A patch of protein surface that mixes exposed hydrocarbon with charged side chains asks two things of a binder: cover the greasy parts, and give nearby charges partners that repay the water they lose. Such a patch was the site here, on D,D-heptose 1,7-bisphosphate phosphatase from Bacteroidota, and the binder was a 79-residue miniprotein. All structures and changes in binding were computed, not measured.

Target sequence: MQKCVFLDRDGVINKDYVDYVYSADKLELLPGVEEALQALKQAGFLLIVITNQSGIAKGIYTREQMHETHRLIQQALGGTIDHFYYAPWHPSVSNCLTRKPGSLLFERAIARYKVDAGQSWMVGDKDRDLIPAKKVGLKTIQVEHADSPRADHKVADLRACLPLILDESRG

Starting binder: QSSYRFNKKEIKETIKFLKEMKKETKSKSLKKMLDKLIKRVRKGKNPEEDQFLKDVTNNYKYITKEQLYKLFVLLFPQQ

Co-folded model of the target and the binder:
């Protein structure tokens, strides 16, 4: 069984703009993310992104543009992310459980990587990230944006998650 | 992604499980989904993932947590 840190993309890894982030000129990594993910990887965690990408369904950008954005993020991070899962939002599939707060991508990743949910975490900035994480048995950390009653912990950013995640994994 | 090919052991094990699910459920919708999967697995192919996830969404209430885990493991080995 594998320990994992699940991550939202926007507001956790890269800056969350009002507009969609799908090009290099709008892509801004948040401070300390590279160092934090490196430390988690060195501690033996899988690092898995689960992101809603409704801009695809709205025709604002393509899957190819999203994959290029993920390639640029991965390049800037030194290749620490093990998988990017995404939910393209489309009116014809509005009931799809791949879109958070649906849990289907978490369930997919847990099966794929044989994740030990009790030793694993979700780091998100919105309540809709934490709902599915709680459902599948992950520990939850909310980075600073809005309060969620589903957060086990609330910290300023991904770097501030390290003492929580690394100290608990030692025990 | 849709290029994965099951070996004979994987086909046998996957078909057995899909048939067990079909026998246990009363849902006509889930039976339809399972028949489609059985047909494709007999050809040595896994389902296209986006379509599978839509089919699971439409049948989510008829599929147990344990069954869903095993469906992912059997249909998407090493993926």
């Amino acid at each position: 069984m594998q320990k994992c840190v699940f991550l939202d993309r926007d507001g956790v890894i890269n800056k969350d703009y009002v507009d969609y982030v799908y090009s290099a000129d709008k892509l801004e990594l948040l401070p300390g993310v590279e160092e934090a993910l490196q430390a988690l990887k060195q501690a033996g965690f899988l690092l898995i992104v689960i992101t809603n990408q409704s801009g695809i369904a709205k025709g604002i950008y393509t899957r190819e543009q999203m994959h290029e954005t993920h390639r640029l993020i991965q390049q800037a991070l030194g290749g620490t992310i093990d998988h990017f899962y995404y939910a393209p939002w489309h009116p014809s599939v509005s009931n799809c459980l791949t879109r958070k707060p649906g849990s289907l991508l978490f369930e997919r990743a847990i099966a794929r990587y044989k994740v030990d949910a009790g030793q694993s975490w979700m780091v998100g900035d919105k309540d809709r990230d934490l709902i599915p994480a709680k459902k599948v048995g992950l520990k939850t950390i909310q980075v600073e944006h809005a309060d969620s009653p589903r957060a086990d912990h609330k910290v300023a950013d991904l770097r501030a998650c390290l003492p929580l995640i690394l100290d608990e994994s030692r025990g | 992604q849709s290029s994965y090919r099951f070996n004979k052991k994987e086909i046998k094990e996957t078909i057995k499980f899909l048939k067990e699910m079909k026998k246990e459920t009363k849902s006509k919708s889930l039976k339809k989904m399972l028949d489609k999967l059985i047909k494709r697995v007999r050809k040595g192919k896994n389902p296209e993932e986006d379509q599978f996830l839509k089919d699971v969404t439409n049948n989510y209430k008829y599929i147990t947590k344990e069954q869903l885990y095993k469906l992912f493991v059997l249909l998407f080995p090493q993926q």

The binder's third and fourth helices lay against target Leu97, Leu104, Ile110 and Ala111, among the charges of target Arg63, Glu107, Arg108 and Lys135. Each mutant was built on and compared with the reference, the best design up to that point, initially the starting binder. Edits always name binder residues.

The first mutant was Leu68Tyr + Gln78Ile. Leu68 rested against target Glu107, while Gln78 grazed target Arg112. The predicted consequence was greatly weakened binding. No reliable bound arrangement emerged. Tyrosine may have been too bulky for the leucine's place, but the two edits could not be judged separately.

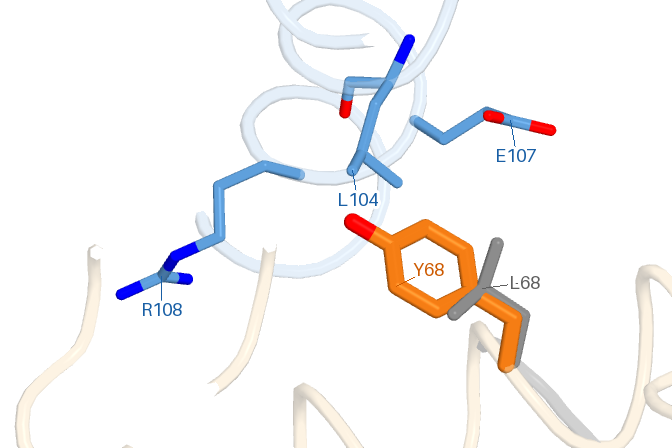
Leu68Tyr overlaid on the reference pose near target Leu104, Glu107 and Arg108, with the old side chain gray, the new one orange and target residues blue. In every panel, a dashed line is a polar contact in that particular model; the description keeps to bonds found in a majority of the models.

Glu49Pro + Gln79Phe altered two partners of target Arg108: Glu49 formed a salt bridge with it, and Gln79 a backbone hydrogen bond. The pair was likely a major setback, and the model could not place the binder with confidence. Proline carries no charge and lacks the amide hydrogen that helices use, so it may have cost both the bridge and local structure.

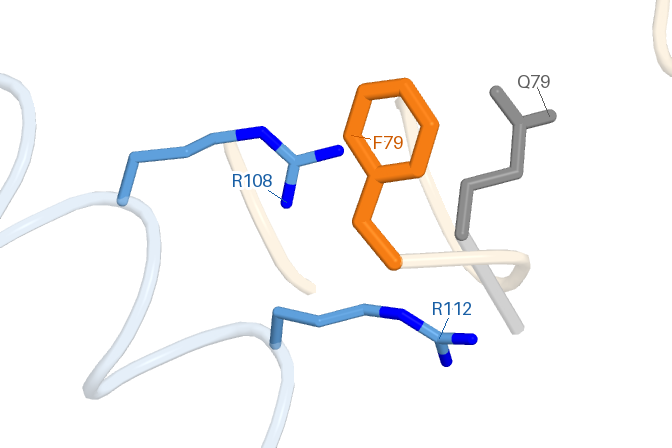
Gln79Phe overlaid on the reference pose beside target Arg108 and Arg112.

Next came Leu53Val + Phe72His + Phe76Ser. Leu53 covered target Thr98 and Leu104; Phe72 lay across target Leu104, Glu107, Arg108 and Ala111; Phe76 leaned on that same arginine. Together the changes sharply decreased predicted affinity and left the binding geometry uncertain. All three side chains became smaller or more polar, plausibly stripping away too much hydrophobic surface.

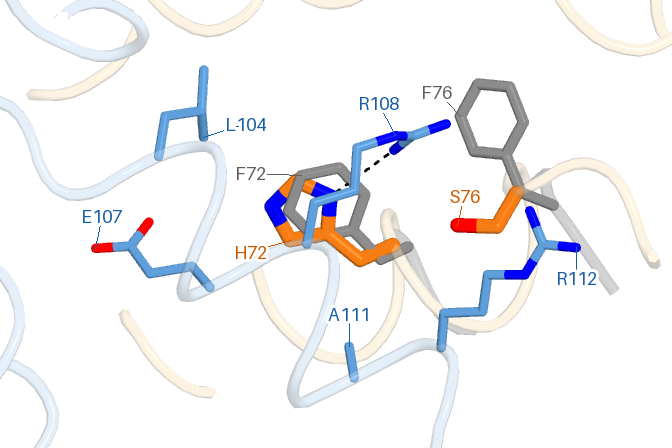
Phe72His and Phe76Ser with target Leu104, Glu107, Arg108, Ala111 and Arg112.

Leu53Glu + Tyr60Arg replaced the same leucine and a tyrosine that touched target Leu97 and Glu107 and hydrogen-bonded to target Glu107 and Lys135. In this mutant, computed binding was about as strong as in the reference, which was retained. Glu53 kept the leucine's contacts and added a salt bridge to target Arg108; Arg60 still met target Leu97 and paired with target Glu107. Long charged side chains can pack with their stems while their tips find opposite charges. Those gains may have offset the lost bond to target Lys135 and reduced packing by binder Phe72 and Phe76.

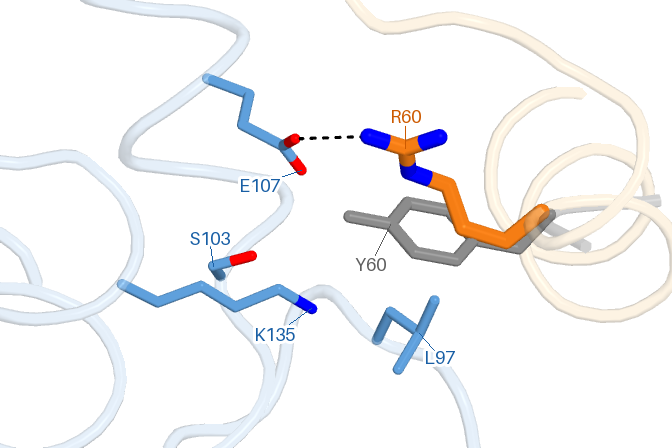
Tyr60Arg with target Leu97, Ser103, Glu107 and Lys135.

Glu49Asp + Leu68Tyr + Val73Trp changed the bridge to target Arg108, the leucine against target Glu107 and a valine that brushed target Ala111. With these installed, the binder was expected to be far inferior, and no dependable complex was found. Aspartate keeps the charge but shortens its reach, and two large rings may have crowded the fourth helix against the target.

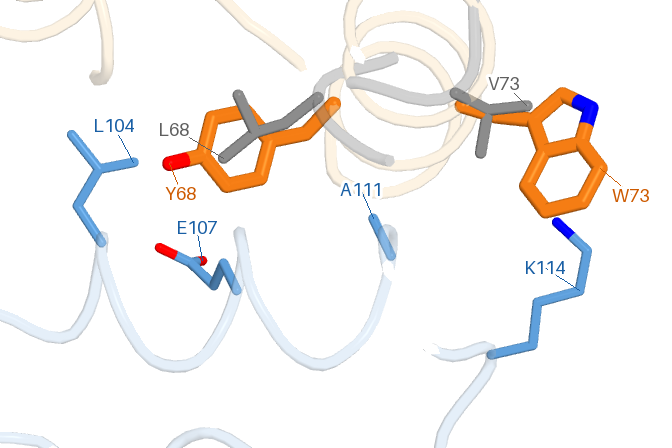
Leu68Tyr and Val73Trp overlaid on the reference pose near target Leu104, Glu107, Ala111 and Lys114.

In Lys54Ile + Phe76Leu + Gln78Gly, the lysine had no lasting target contact, the phenylalanine leaned on target Arg108, and the glutamine grazed target Arg112. The modelled consequence was stronger binding, and this mutant became the reference. Ile54 settled against target Trp89, as did binder Asp50; Leu76 kept the contact with target Arg108; and Gly78 made a backbone hydrogen bond to target Arg112. Isoleucine suits an indole ring, and glycine's flexibility may have let the tail turn toward the arginine, though no edit was tested alone.

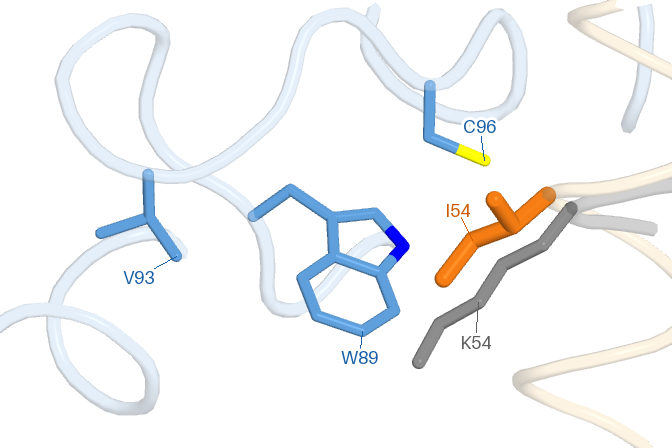
Lys54Ile with target Trp89, Val93 and Cys96.

Glu49Trp + Asn58Tyr + Gln79Trp put aromatic rings in place of the bridge to target Arg108, an asparagine with no regular partner, and a glutamine that now only skimmed target His83, Tyr85, Arg108 and Arg112. This was likely a severe setback, with no convincing docked structure. Rings can stack on arginine, but apparently did not make up for the missing carboxylate here.

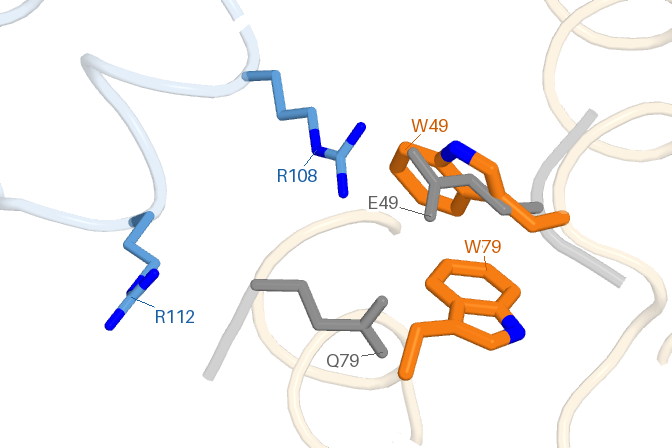
Glu49Trp and Gln79Trp overlaid on the reference pose beside target Arg108 and Arg112.

Glu49Tyr + Gly78Tyr + Gln79Trp changed the same bridge and terminal glutamine, along with the glycine bonded to target Arg112. The combination decreased predicted affinity. Trp79 made backbone hydrogen bonds to target Tyr85 and Arg108, but both new tyrosines met the target only lightly, and binder Tyr60 and Tyr69 lost some packing. The new bonds probably could not repay the two polar links surrendered.

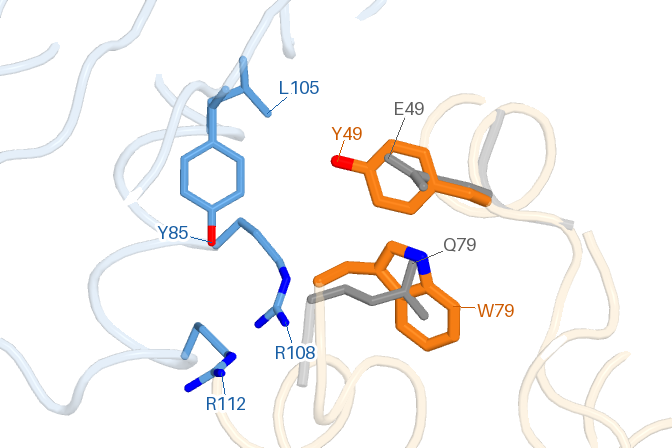
Gln79Trp and Glu49Tyr with target Tyr85, Leu105, Arg108 and Arg112.

Asp50Met + Asn58Asp replaced an aspartate that bridged to target Arg63 and touched target Trp89, plus the unengaged asparagine. Modelled binding was far weaker than in the reference. The binder shifted, Met50 only brushed target Tyr86, Pro88 and Trp89, and Asp58 found no steady partner. The lost salt bridge may have helped hold the binder in register.

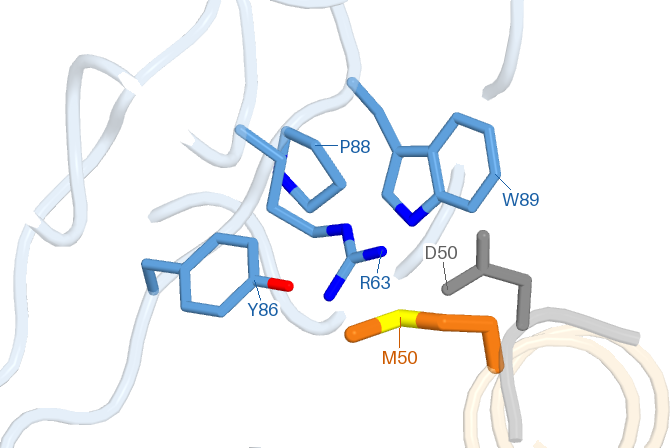
Asp50Met with target Arg63, Tyr86, Pro88 and Trp89.

Ser2Asn + Asn46Ser exchanged two loop residues, neither in steady contact with the target. With these installed, the binder was predicted to be superior, and it became the reference. The new residues made no steady contacts either, so the interface did not explain the gain.

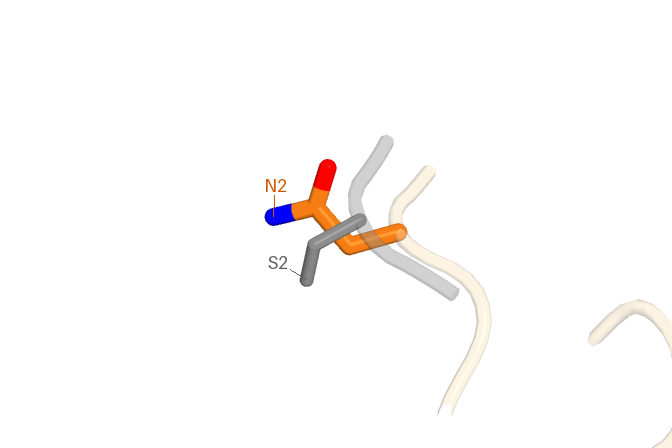
Ser2Asn, with no target residue close enough to be drawn.

Glu49Val + Gln79Glu removed the acid paired with target Arg108 and placed one at the lightly engaged final position. The computed consequence was weakened binding. Glu79 did bridge to that arginine, while Val49 scarcely reached it. A charge on a mobile tail may be worth less than one held ready on a helix.

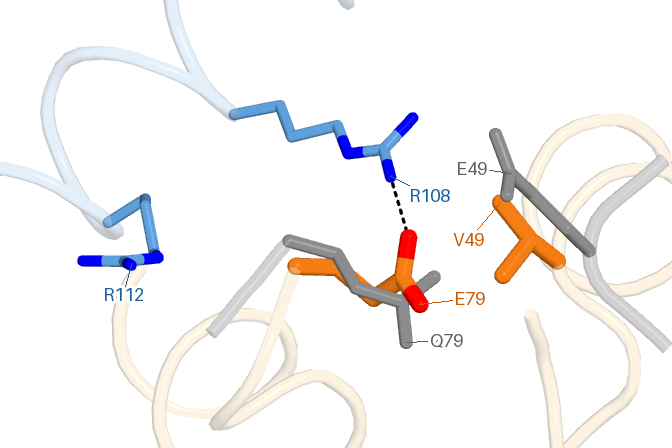
Gln79Glu and Glu49Val with target Arg108 and Arg112.

Gln1His + Ile54Leu + Phe72Tyr involved a glutamine grazing target Arg63, the isoleucine on target Trp89, and the ring over target Leu104, Glu107 and Arg108. The set was likely a large setback, and its placement on the target was unreliable. Tyrosine's hydroxyl may have been hard to accommodate mid-interface, although the other edits could have contributed.

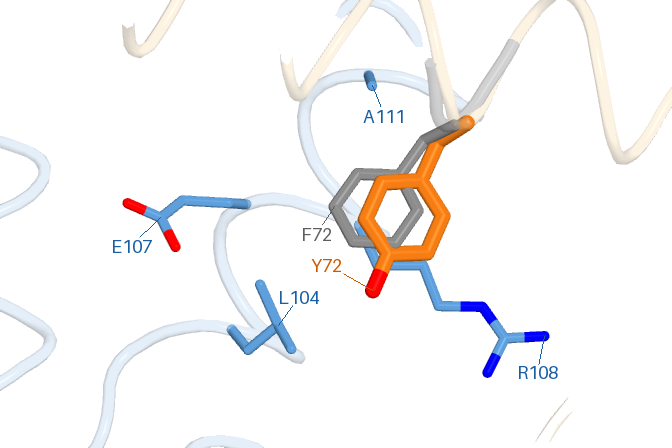
Phe72Tyr overlaid on the reference pose near target Leu104, Glu107, Arg108 and Ala111.

Asn7Thr + Arg40Lys + Val56Leu changed two residues without steady target contacts and a valine resting on target Leu104. Predicted affinity was essentially unaltered, so the reference stayed. Thr7 and Lys40 remained unengaged, and Leu56 touched target Leu104 only lightly, suggesting that extra length bought no better fit.

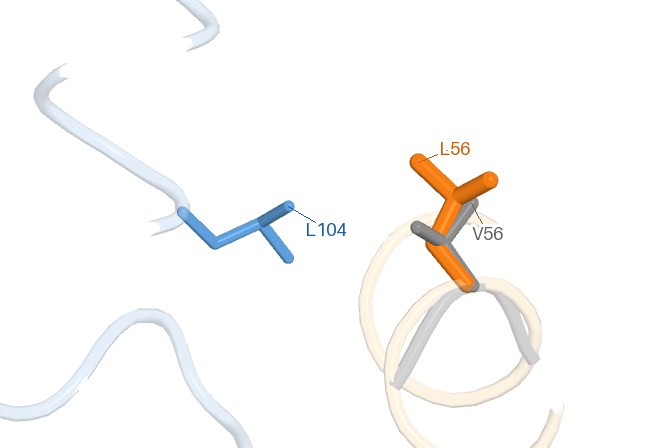
Val56Leu beside target Leu104.

Asn58Gln + Tyr69His altered the unengaged asparagine and a tyrosine spanning target Glu107, Ile110 and Ala111. This mutant was computed to bind more weakly than the reference. Gln58 gained no partner, His69 kept only target Ala111, and binder Tyr60 lost its packing against target Glu107 and a hydrogen bond to target Ser103. The smaller, more polar ring probably covered this stretch of helix less well.

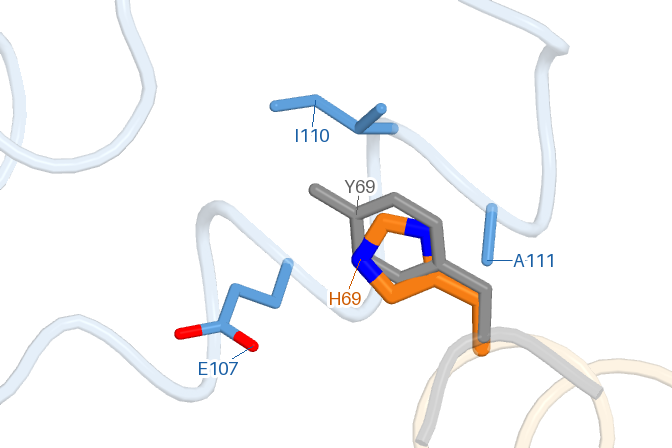
Tyr69His with target Glu107, Ile110 and Ala111.

Asp50Ala + Asn58Asp + Phe72Tyr revisited the aspartate on target Arg63 and Trp89, the free asparagine, and the ring over target Leu104, Glu107 and Arg108. With these installed, the binder was expected to be much inferior, and no trustworthy complex resulted. Losing the bridge and burying a hydroxyl were both plausible causes, though Asn58Asp accompanied both replacements of Asp50 and could not be cleared.

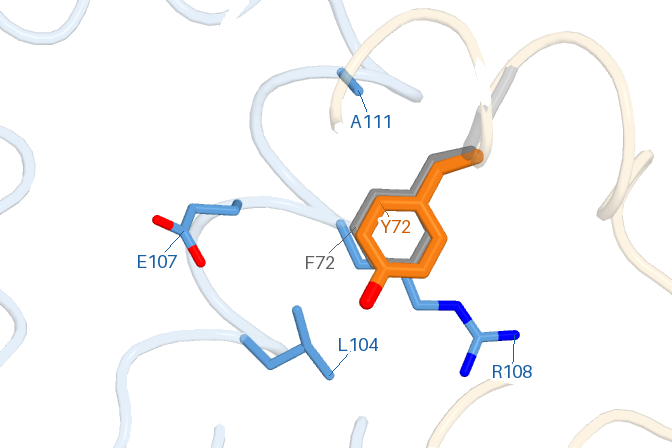
Phe72Tyr overlaid on the reference pose beside target Leu104, Glu107, Arg108 and Ala111.

The best design overall carried Ser2Asn + Asn46Ser + Lys54Ile + Phe76Leu + Gln78Gly. It had a confidently modelled interface and was predicted to bind far better than the starting binder.

Final binder: QNSYRFNKKEIKETIKFLKEMKKETKSKSLKKMLDKLIKRVRKGKSPEEDQFLIDVTNNYKYITKEQLYKLFVLLLPGQ

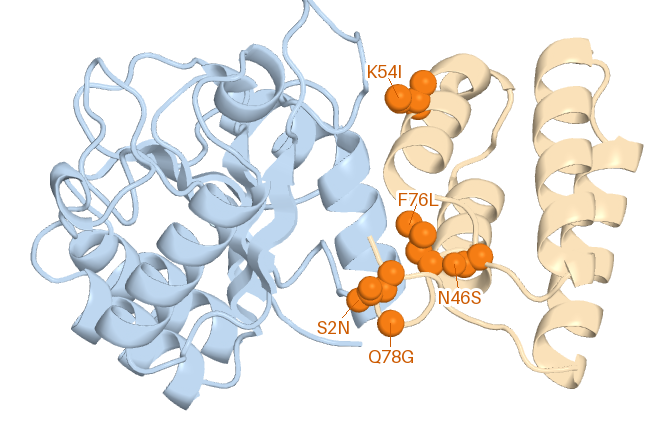
The final complex, with the target pale blue, the binder pale orange and side chains that differ from the start shown as orange spheres.

For this target, the predictions favored a hydrophobic center held by well-placed charges. Binder Leu53, Val56, Leu68 and Phe72 covered target Leu104, Thr57 hydrogen-bonded to the backbone of target Leu97, and Tyr69 spread over target Ile110 and Ala111. Binder Tyr60 combined packing with hydrogen bonds to target Ser103, Glu107 and Lys135, although arginine there was tolerated together with glutamate at 53. At the edges, the favored binder residues were Glu49 for target Arg108, Asp50 for target Arg63, a branched hydrophobe at 54 for target Trp89, and a flexible glycine at 78 near target Arg112. With the caution that edits always came in groups, the predictions argued against replacing either acid, enlarging Leu68, putting a more polar ring at 69 or 72, and loading the tail with bulky hydrophobic side chains.